The target is a bacterial HTH cro/C1-type domain-containing protein, and the binder is an antibody Fv. The site is a largely helical surface with intervening loops, where small residues leave stretches of backbone exposed.

Target sequence: MLFRRIRDLREDKDLNQSAIAGYLGIDQSTYSGYELGKVNVPIEALMKLADFHAVSLDYLTGRTNVKQAYPKE

Starting Fv: VH: EVQLVQSGAEVKKPGESLKISCKGSGYTSTLYYIGWVRQMPGKGLEWMGDIFLYNGRITYSEKFKVQVTISADKSISTAYLQWSSLKASDTAMYYCARNDTEIKDFSPGTLVYWGQGTLVTVSS VL: DIVMTQTPLSLSVTPGQPASISCRSSQSLVELDGESNLHWYLQKPGQSPQLLIYKVSNRLSGVPDRFSGSGSGTDFTLKISRVEAEDVGVYYCSQYRNGLTTFGQGTKVEIK

Predicted starting complex, target first:
Amino acid sequence: MLFRRIRDLREDKDLNQSAIAGYLGIDQSTYSGYELGKVNVPIEALMKLADFHAVSLDYLTGRTNVKQAYPKE
Amino acid sequence: EVQLVQSGAEVKKPGESLKISCKGSGYTSTLYYIGWVRQMPGKGLEWMGDIFLYNGRITYSEKFKVQVTISADKSISTAYLQWSSLKASDTAMYYCARNDTEIKDFSPGTLVYWGQGTLVTVSS
Amino acid sequence: DIVMTQTPLSLSVTPGQPASISCRSSQSLVELDGESNLHWYLQKPGQSPQLLIYKVSNRLSGVPDRFSGSGSGTDFTLKISRVEAEDVGVYYCSQYRNGLTTFGQGTKVEIK
């Protein structure tokens, strides 16, 4: 499944894939597979990417155009 | 400009501990890797491991995994290589090197910036 | 662990003549994106290593075009079309895969 905003948010920060792979604690080729839609993205990785980019999971996965996450309790 | 400055040469005896440093400058982010490379006298390059400065994640070469400790203090952009008990066979030049996280196609193993080296001599 | 084997280990070249260095990996270096993290470094006498070529064939900015890299899978080559005195030193290939880097043994290039 392809999540186009994963690549877009990285490119907006002018970071290469090695920086994001390092943040996620995975190999760069696995991360490249996420951006190409060749490897399914684990929910844990989506949550970490949402935290890194400071956006909601719904925004990251394309379910809304609203970046802000719901407030925590 | 990106620079890596290593701590000075060391002369040690077997059994002593040692911690050498590699300080980065000229880059504001901590989203990069610092790797350590050993070169024994007259020999080739050996990758020892690296550390991702942002979160301190370490990868060791299997050969070096139990021989050294890699660490970092990201607040001062510094990585460390440490021995608890030096051997004469640890006599070598030790380089730190890092990748660039803004150049497309660079991996953690694309070592574009190198320190000047730290000569460690261990003799009885 | 992936083993990188360089041949020859030593090369003596007349100035202006070509040189060719082979690097072979124990496993394929082809990643999911079709690229290979195979790099070439030069260590000039008394200096730190310097990156020349990354991902098989890409010259780093400032590297002369007489240096070229090629290959795929497990077999890779660095060529110097016309060796100059400043090219003297030890050349290393390296690979990066699964978080691990390994270097070849090095190829010493000297001028006759």

Numbering is sequential along each chain, not by an antibody scheme. All structures and rankings here were computed, and none rests on a measured affinity.

In the starting model, the heavy chain covered target Asn16, Ser18, Ala19, Gly22, Tyr23 and Gly25 and reached target Phe52. The light chain added a hydrogen bond to target Asp27.

## Mutant 1: F52Y

The heavy-chain replacement F52Y ranked worse than the start. In CDR-H2, Phe52 had rested against target Ala19 and Gly22, whereas the tyrosine mutant could not be placed reliably. Such small residues offer a flat, nonpolar patch, which may have no good place for an added hydroxyl.

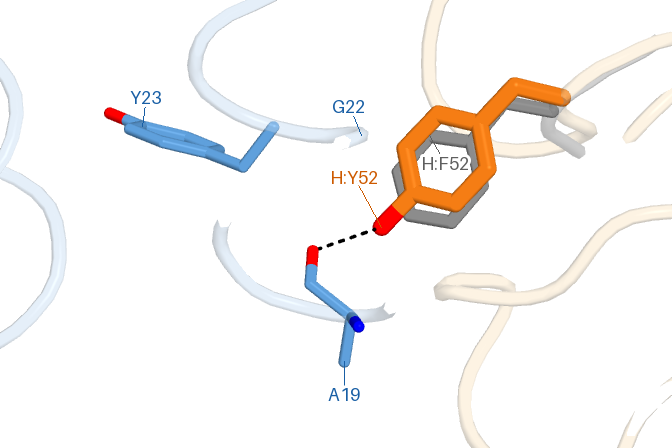
Heavy-chain F52Y, with the old side chain in gray, the new in orange, and target Ala19, Gly22 and Tyr23 in blue. Only one of the repeated predictions is pictured each time, with dashes for its possible hydrogen bonds; the text goes by what most predictions agree on, which may be fewer bonds.

## Mutant 2: F52L/T101Q

Heavy-chain F52L/T101Q ranked far worse than the start. Besides removing the ring, it changed CDR-H3 Thr101, which had lain against target Ala19 and made a backbone-to-backbone hydrogen bond with target Asn16. Both side chains covering Ala19 were thus altered, and no dependable arrangement emerged.

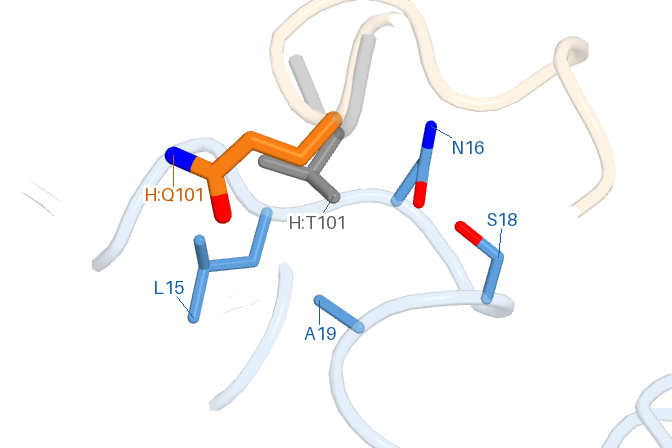
Heavy-chain T101Q, laid onto the earlier pose, with target Leu15, Asn16, Ser18 and Ala19.

## Mutant 3: F52L/N99Y/S107Y

With heavy-chain F52L/N99Y/S107Y, the Fv again ranked far worse. Asn99 had hydrogen-bonded to target Ser18, and Ser107 had grazed target Ser18 and Gln28. Two tyrosines might crowd that region, but the model was uncertain, and the missing ring at 52 could also explain the result.

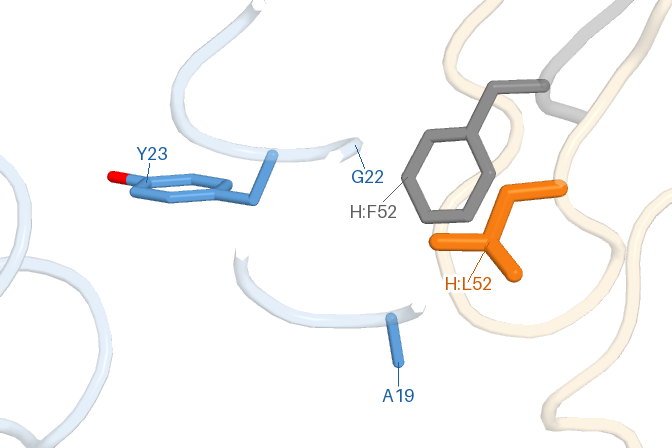
Heavy-chain F52L beside target Ala19, Gly22 and Tyr23.

## Mutant 4: T101V/P108S

The heavy-chain pair T101V/P108S ranked far worse. Thr101 had contacted target Asn16 and Ala19, and Pro108 had leaned on target Ser18; the new contacts could not be trusted. Valine keeps threonine's shape without its hydroxyl, and serine is more flexible than proline, so either might have unsettled CDR-H3.

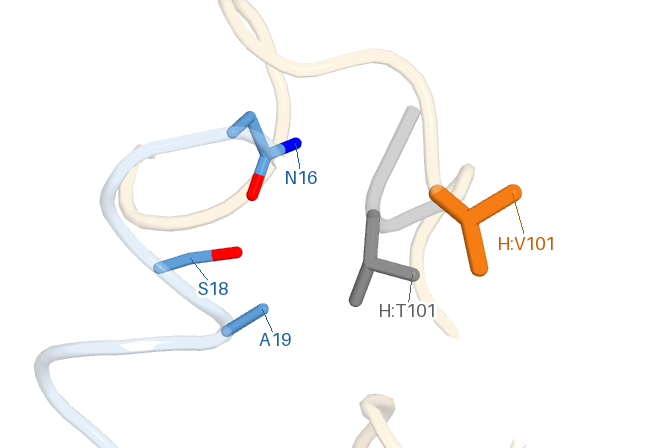
Heavy-chain T101V, superposed on the earlier pose, with target Asn16, Ser18 and Ala19.

## Mutant 5: L31G/F52Y and N98L

Combining heavy-chain L31G/F52Y with light-chain N98L ranked far worse. Leu31 had packed against target Phe52, a contact glycine has no side chain to supply, while Asn98 had only brushed target Asp27. No convincing pose resulted. Since F52Y alone cost less, one or both companions probably added harm.

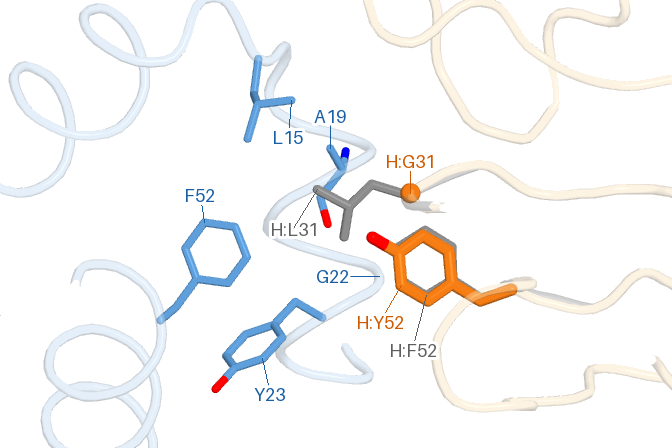
Heavy-chain L31G/F52Y, laid onto the earlier pose, with target Leu15, Ala19, Gly22, Tyr23 and Phe52.

## Mutant 6: Y33R/F52T and L32W

Heavy-chain Y33R/F52T with light-chain L32W ranked far worse. Tyr33 had covered target Ser18 and hydrogen-bonded to the backbone of target Gly22, while Leu32 had skimmed target Ser29, Gly33, Lys38 and Val39. Losing two central aromatic rings is a plausible cause, though the complex was too uncertain to confirm it.

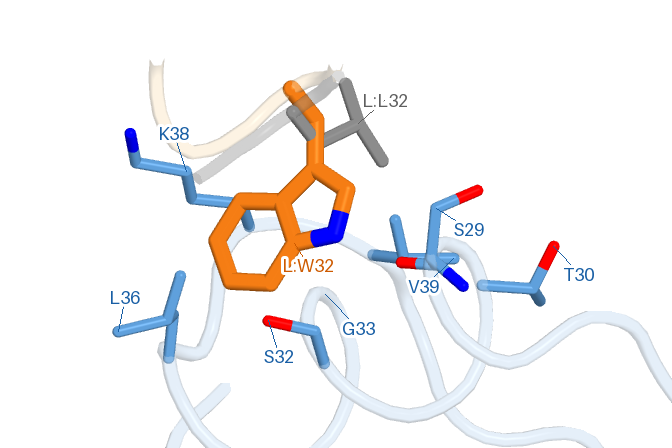
Light-chain L32W, superposed on the earlier pose, with target Ser29, Gly33, Lys38, Val39 and their neighbors.

## Mutant 7: F52V

On its own, heavy-chain F52V ranked far worse than the start. Its placement was unreliable, but a short, branched valine presumably cannot span target Ala19 and Gly22 as the ring had. Together with F52Y, this suggested a preference for a side chain both flat and nonpolar.

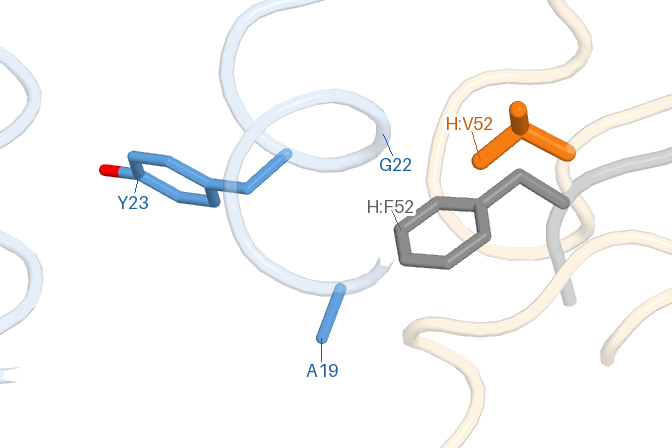
Heavy-chain F52V with target Ala19, Gly22 and Tyr23.

## Mutant 8: T101K and D33Y

Heavy-chain T101K plus light-chain D33Y ranked far worse. A long, charged lysine replaced the compact threonine beside target Asn16 and Ala19, and tyrosine replaced an aspartate that had scarcely reached target Ser32 and Leu36. Without a credible pose, the contacts could not explain the drop.

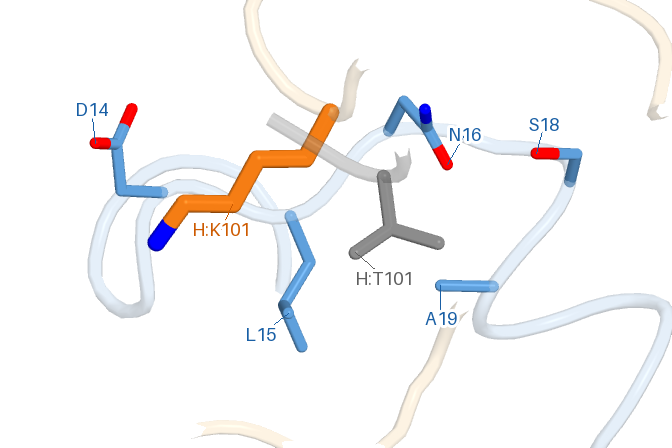
Heavy-chain T101K near target Asp14, Leu15, Asn16, Ser18 and Ala19.

## Mutant 9: G99N

Light-chain G99N ranked better than the start and became the current lead. The CDR-L3 glycine had offered target Asp27 only a backbone hydrogen bond. Asparagine instead packed against it, and heavy-chain Pro108 gained contact with target Gln28. An amide is a natural neighbor for a carboxylate, which may explain the gain.

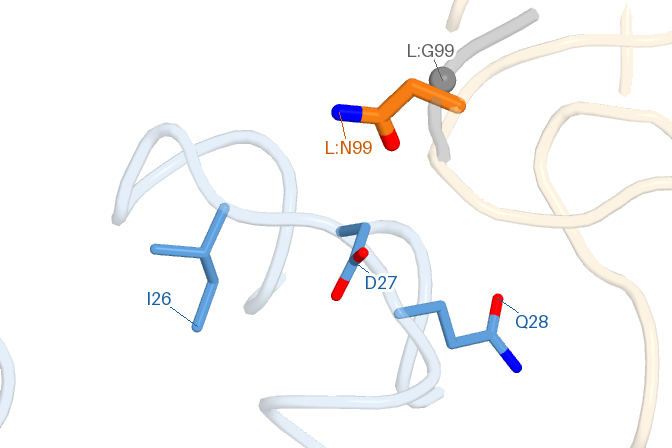
Light-chain G99N with target Ile26, Asp27 and Gln28.

## Mutant 10: D100H/P108A

Added to that lead, heavy-chain D100H/P108A ranked better and was carried forward. Position 100 kept its hydrogen bond to target Asn16, made through its own backbone. Ala108 touched target Ser18 and Gln28 more lightly than proline had. These contacts did not explain the improvement, and neither replacement was tested alone.

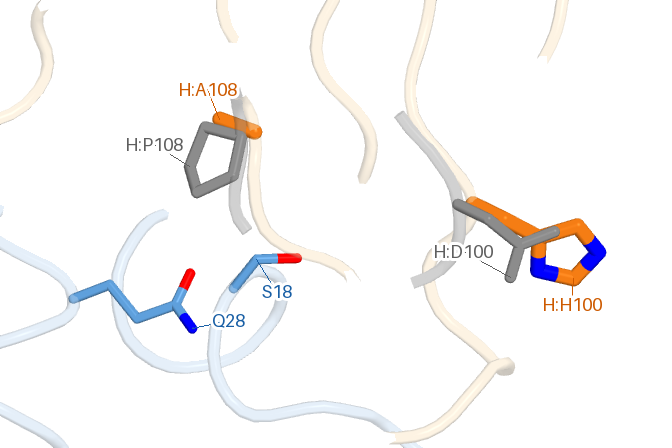
Heavy-chain D100H/P108A with target Ser18 and Gln28.

## Mutant 11: N55M/R57Q

Against the current lead, heavy-chain N55M/R57Q ranked far worse. Asn55 and Arg57 had hydrogen-bonded to the target backbone at Gly22 and Gly25, respectively. Met55 now lay against target Tyr23 and Gln57 still covered Gly25, but both bonds were gone. Packing apparently could not substitute for polar partners to this exposed backbone.

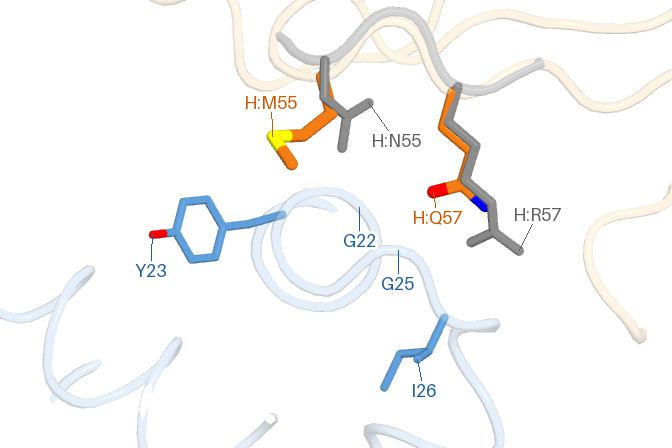
Heavy-chain N55M/R57Q beside target Gly22, Tyr23, Gly25 and Ile26.

## Mutant 12: N99Y/S107T

Heavy-chain N99Y/S107T also ranked far worse. Tyr99 lost asparagine's hydrogen bond to target Ser18 and found no lasting contact, while position 107 shifted its faint contact from target Ser18 and Gln28 to Asn16. Heavy-chain Tyr33 gained a bond to the Ser18 backbone and heavy-chain Ala108 settled against Gln28, evidently without compensating.

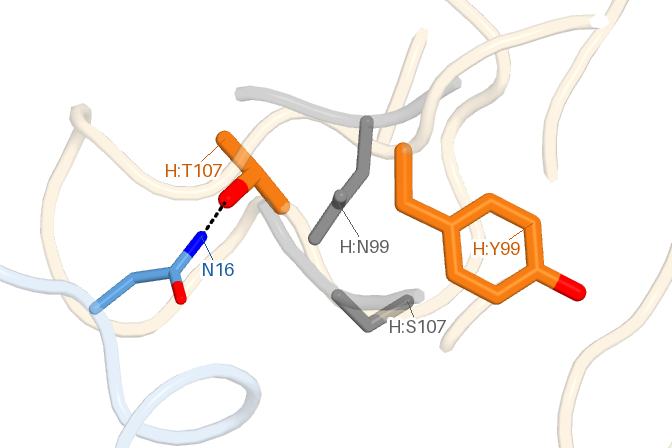
Heavy-chain N99Y/S107T with target Asn16, the old binder laid onto the new pose.

## Mutant 13: S107G and E31N

Pairing heavy-chain S107G with light-chain E31N ranked far worse. Gly107 lost serine's slight contacts, while Asn31 pressed more closely on target Ser29. In the heavy chain, Ile103 traded its bond with target Asn16 for a backbone bond and packing at target Asp14, and Ala108 gained packing on target Gln28. Target Ser18 lost both the heavy-chain Tyr33 packing and the heavy-chain Asn99 bond. A more flexible CDR-H3 could account for this rearrangement, although S107G was not isolated.

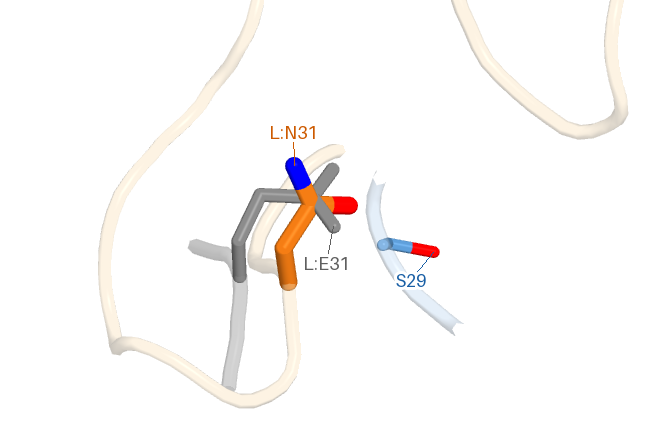
Light-chain E31N beside target Ser29.

## Mutant 14: Y33T and L32T

The mutant carrying heavy-chain Y33T and light-chain L32T ranked far worse. Thr33 kept neither of tyrosine's contacts with target Ser18 and Gly22, probably for lack of reach. In the current lead, the Leu32 backbone hydrogen-bonded to target Lys38, whereas Thr32 merely grazed target Ser29 and Lys38. Either loss could have mattered.

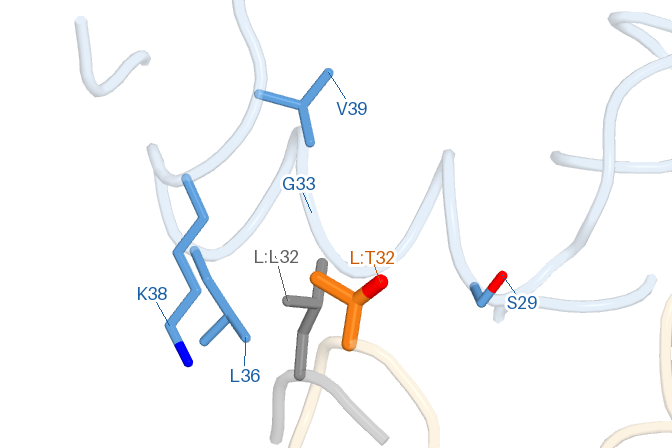
Light-chain L32T with target Ser29, Gly33, Leu36, Lys38 and Val39.

## Mutant 15: H100D and R97L/N98G

Heavy-chain H100D with light-chain R97L/N98G ranked better and became the current lead. The restored Asp100 kept the backbone bond to target Asn16. Light-chain position 97 still made no stable contact, and 98 still brushed target Asp27. Heavy-chain Tyr33 gained a hydrogen bond to the target Ser18 backbone, so the benefit may have been indirect, through loop shape or charge.

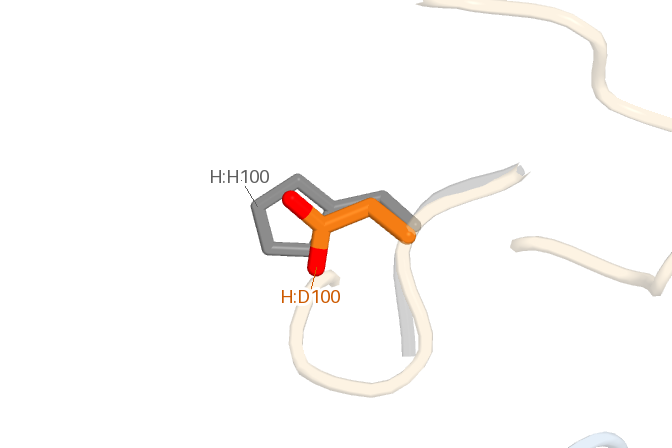
Heavy-chain H100D, with no target residue close enough to be drawn.

## Mutant 16: T101H/I103N and E31H

Heavy-chain T101H/I103N with light-chain E31H ranked worse than the current lead. Both heavy-chain positions kept their backbone bonds to target Asn16, but His101 lost the packing on target Ala19; His31 stayed marginal at target Ser29. Heavy-chain Tyr33 lost its bond to target Ser18, and light-chain Asn99 now bonded to target Asp27 through its backbone instead of its side chain. New contacts from heavy-chain Leu31 to target Leu15 and heavy-chain Ala108 to target Gln28 apparently did not offset these losses.

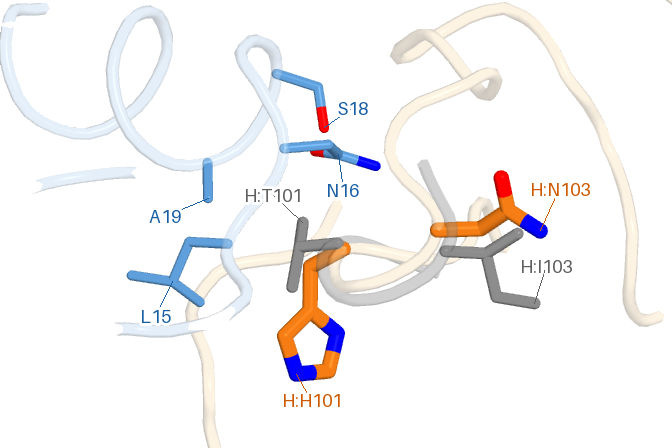
Heavy-chain T101H/I103N with target Leu15, Asn16, Ser18 and Ala19.

## Mutant 17: S107I

The single heavy-chain replacement S107I ranked far worse. Serine had lightly touched target Ser18 and Gln28; isoleucine grazed only Gln28, and heavy-chain Tyr33 lost its bond to the Ser18 backbone. These changes were modest for so large a drop. Since mutants with tyrosine, threonine or glycine here also fell, serine's particular size and polarity may help shape the loop.

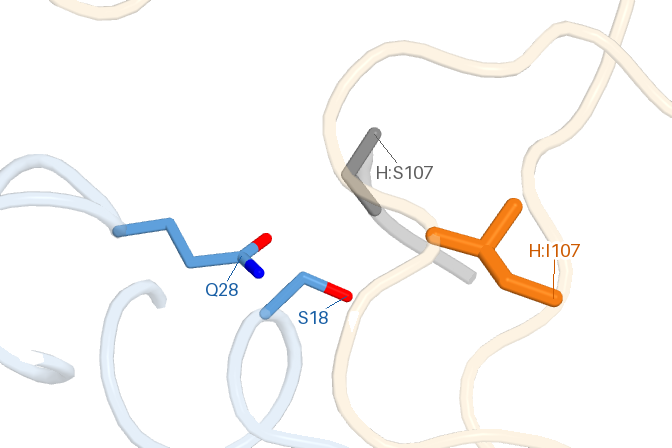
Heavy-chain S107I beside target Ser18 and Gln28.

## The best design and what the target wants

Mutant 15 was the best overall and ranked far better than the start. It carried heavy-chain P108A and light-chain R97L/N98G/G99N, and its interface was predicted with confidence.

Final Fv: VH: EVQLVQSGAEVKKPGESLKISCKGSGYTSTLYYIGWVRQMPGKGLEWMGDIFLYNGRITYSEKFKVQVTISADKSISTAYLQWSSLKASDTAMYYCARNDTEIKDFSAGTLVYWGQGTLVTVSS VL: DIVMTQTPLSLSVTPGQPASISCRSSQSLVELDGESNLHWYLQKPGQSPQLLIYKVSNRLSGVPDRFSGSGSGTDFTLKISRVEAEDVGVYYCSQYLGNLTTFGQGTKVEIK

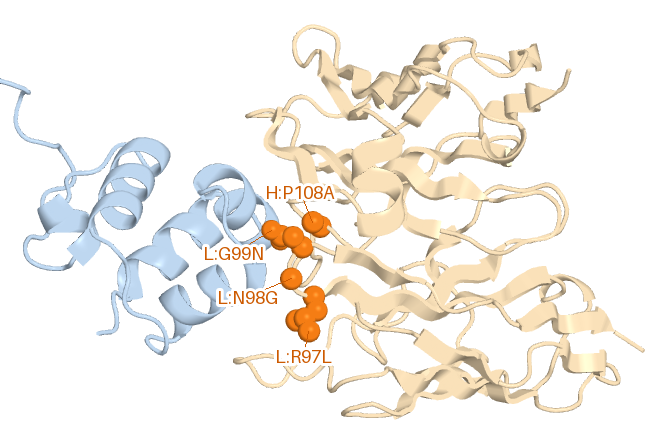
The final complex, with the target in pale blue, the binder in pale orange, and side chains that differ from the start as orange spheres.

The predictions favor aromatic cover for the small residues of the target helix: heavy-chain Phe52 over Ala19 and Gly22, and heavy-chain Tyr33 over Ser18. Heavy-chain Leu31 and Tyr54 extend the packing to target Phe52 and Tyr23. Around this patch, the models favor hydrogen-bonding side chains, with heavy-chain Asn55 and Arg57 at the backbone of target Gly22 and Gly25, heavy-chain Asn99 at target Ser18, and light-chain Asn99 at target Asp27.

Target Asn16 is held by the backbone of heavy-chain residues 100, 101, 103 and 106, so the shape of CDR-H3 probably matters too. There the predictions favor compact residues: threonine at 101, serine at 107 and, less certainly, alanine at 108. They disfavor shrinking the central rings, adding a hydroxyl at heavy-chain 52, trading hydrogen bonds for packing, and putting bulk at heavy-chain 99, 101 or 107. Only heavy-chain 52 and 107 and light-chain 99 were tested singly, so the other preferences remain more tentative.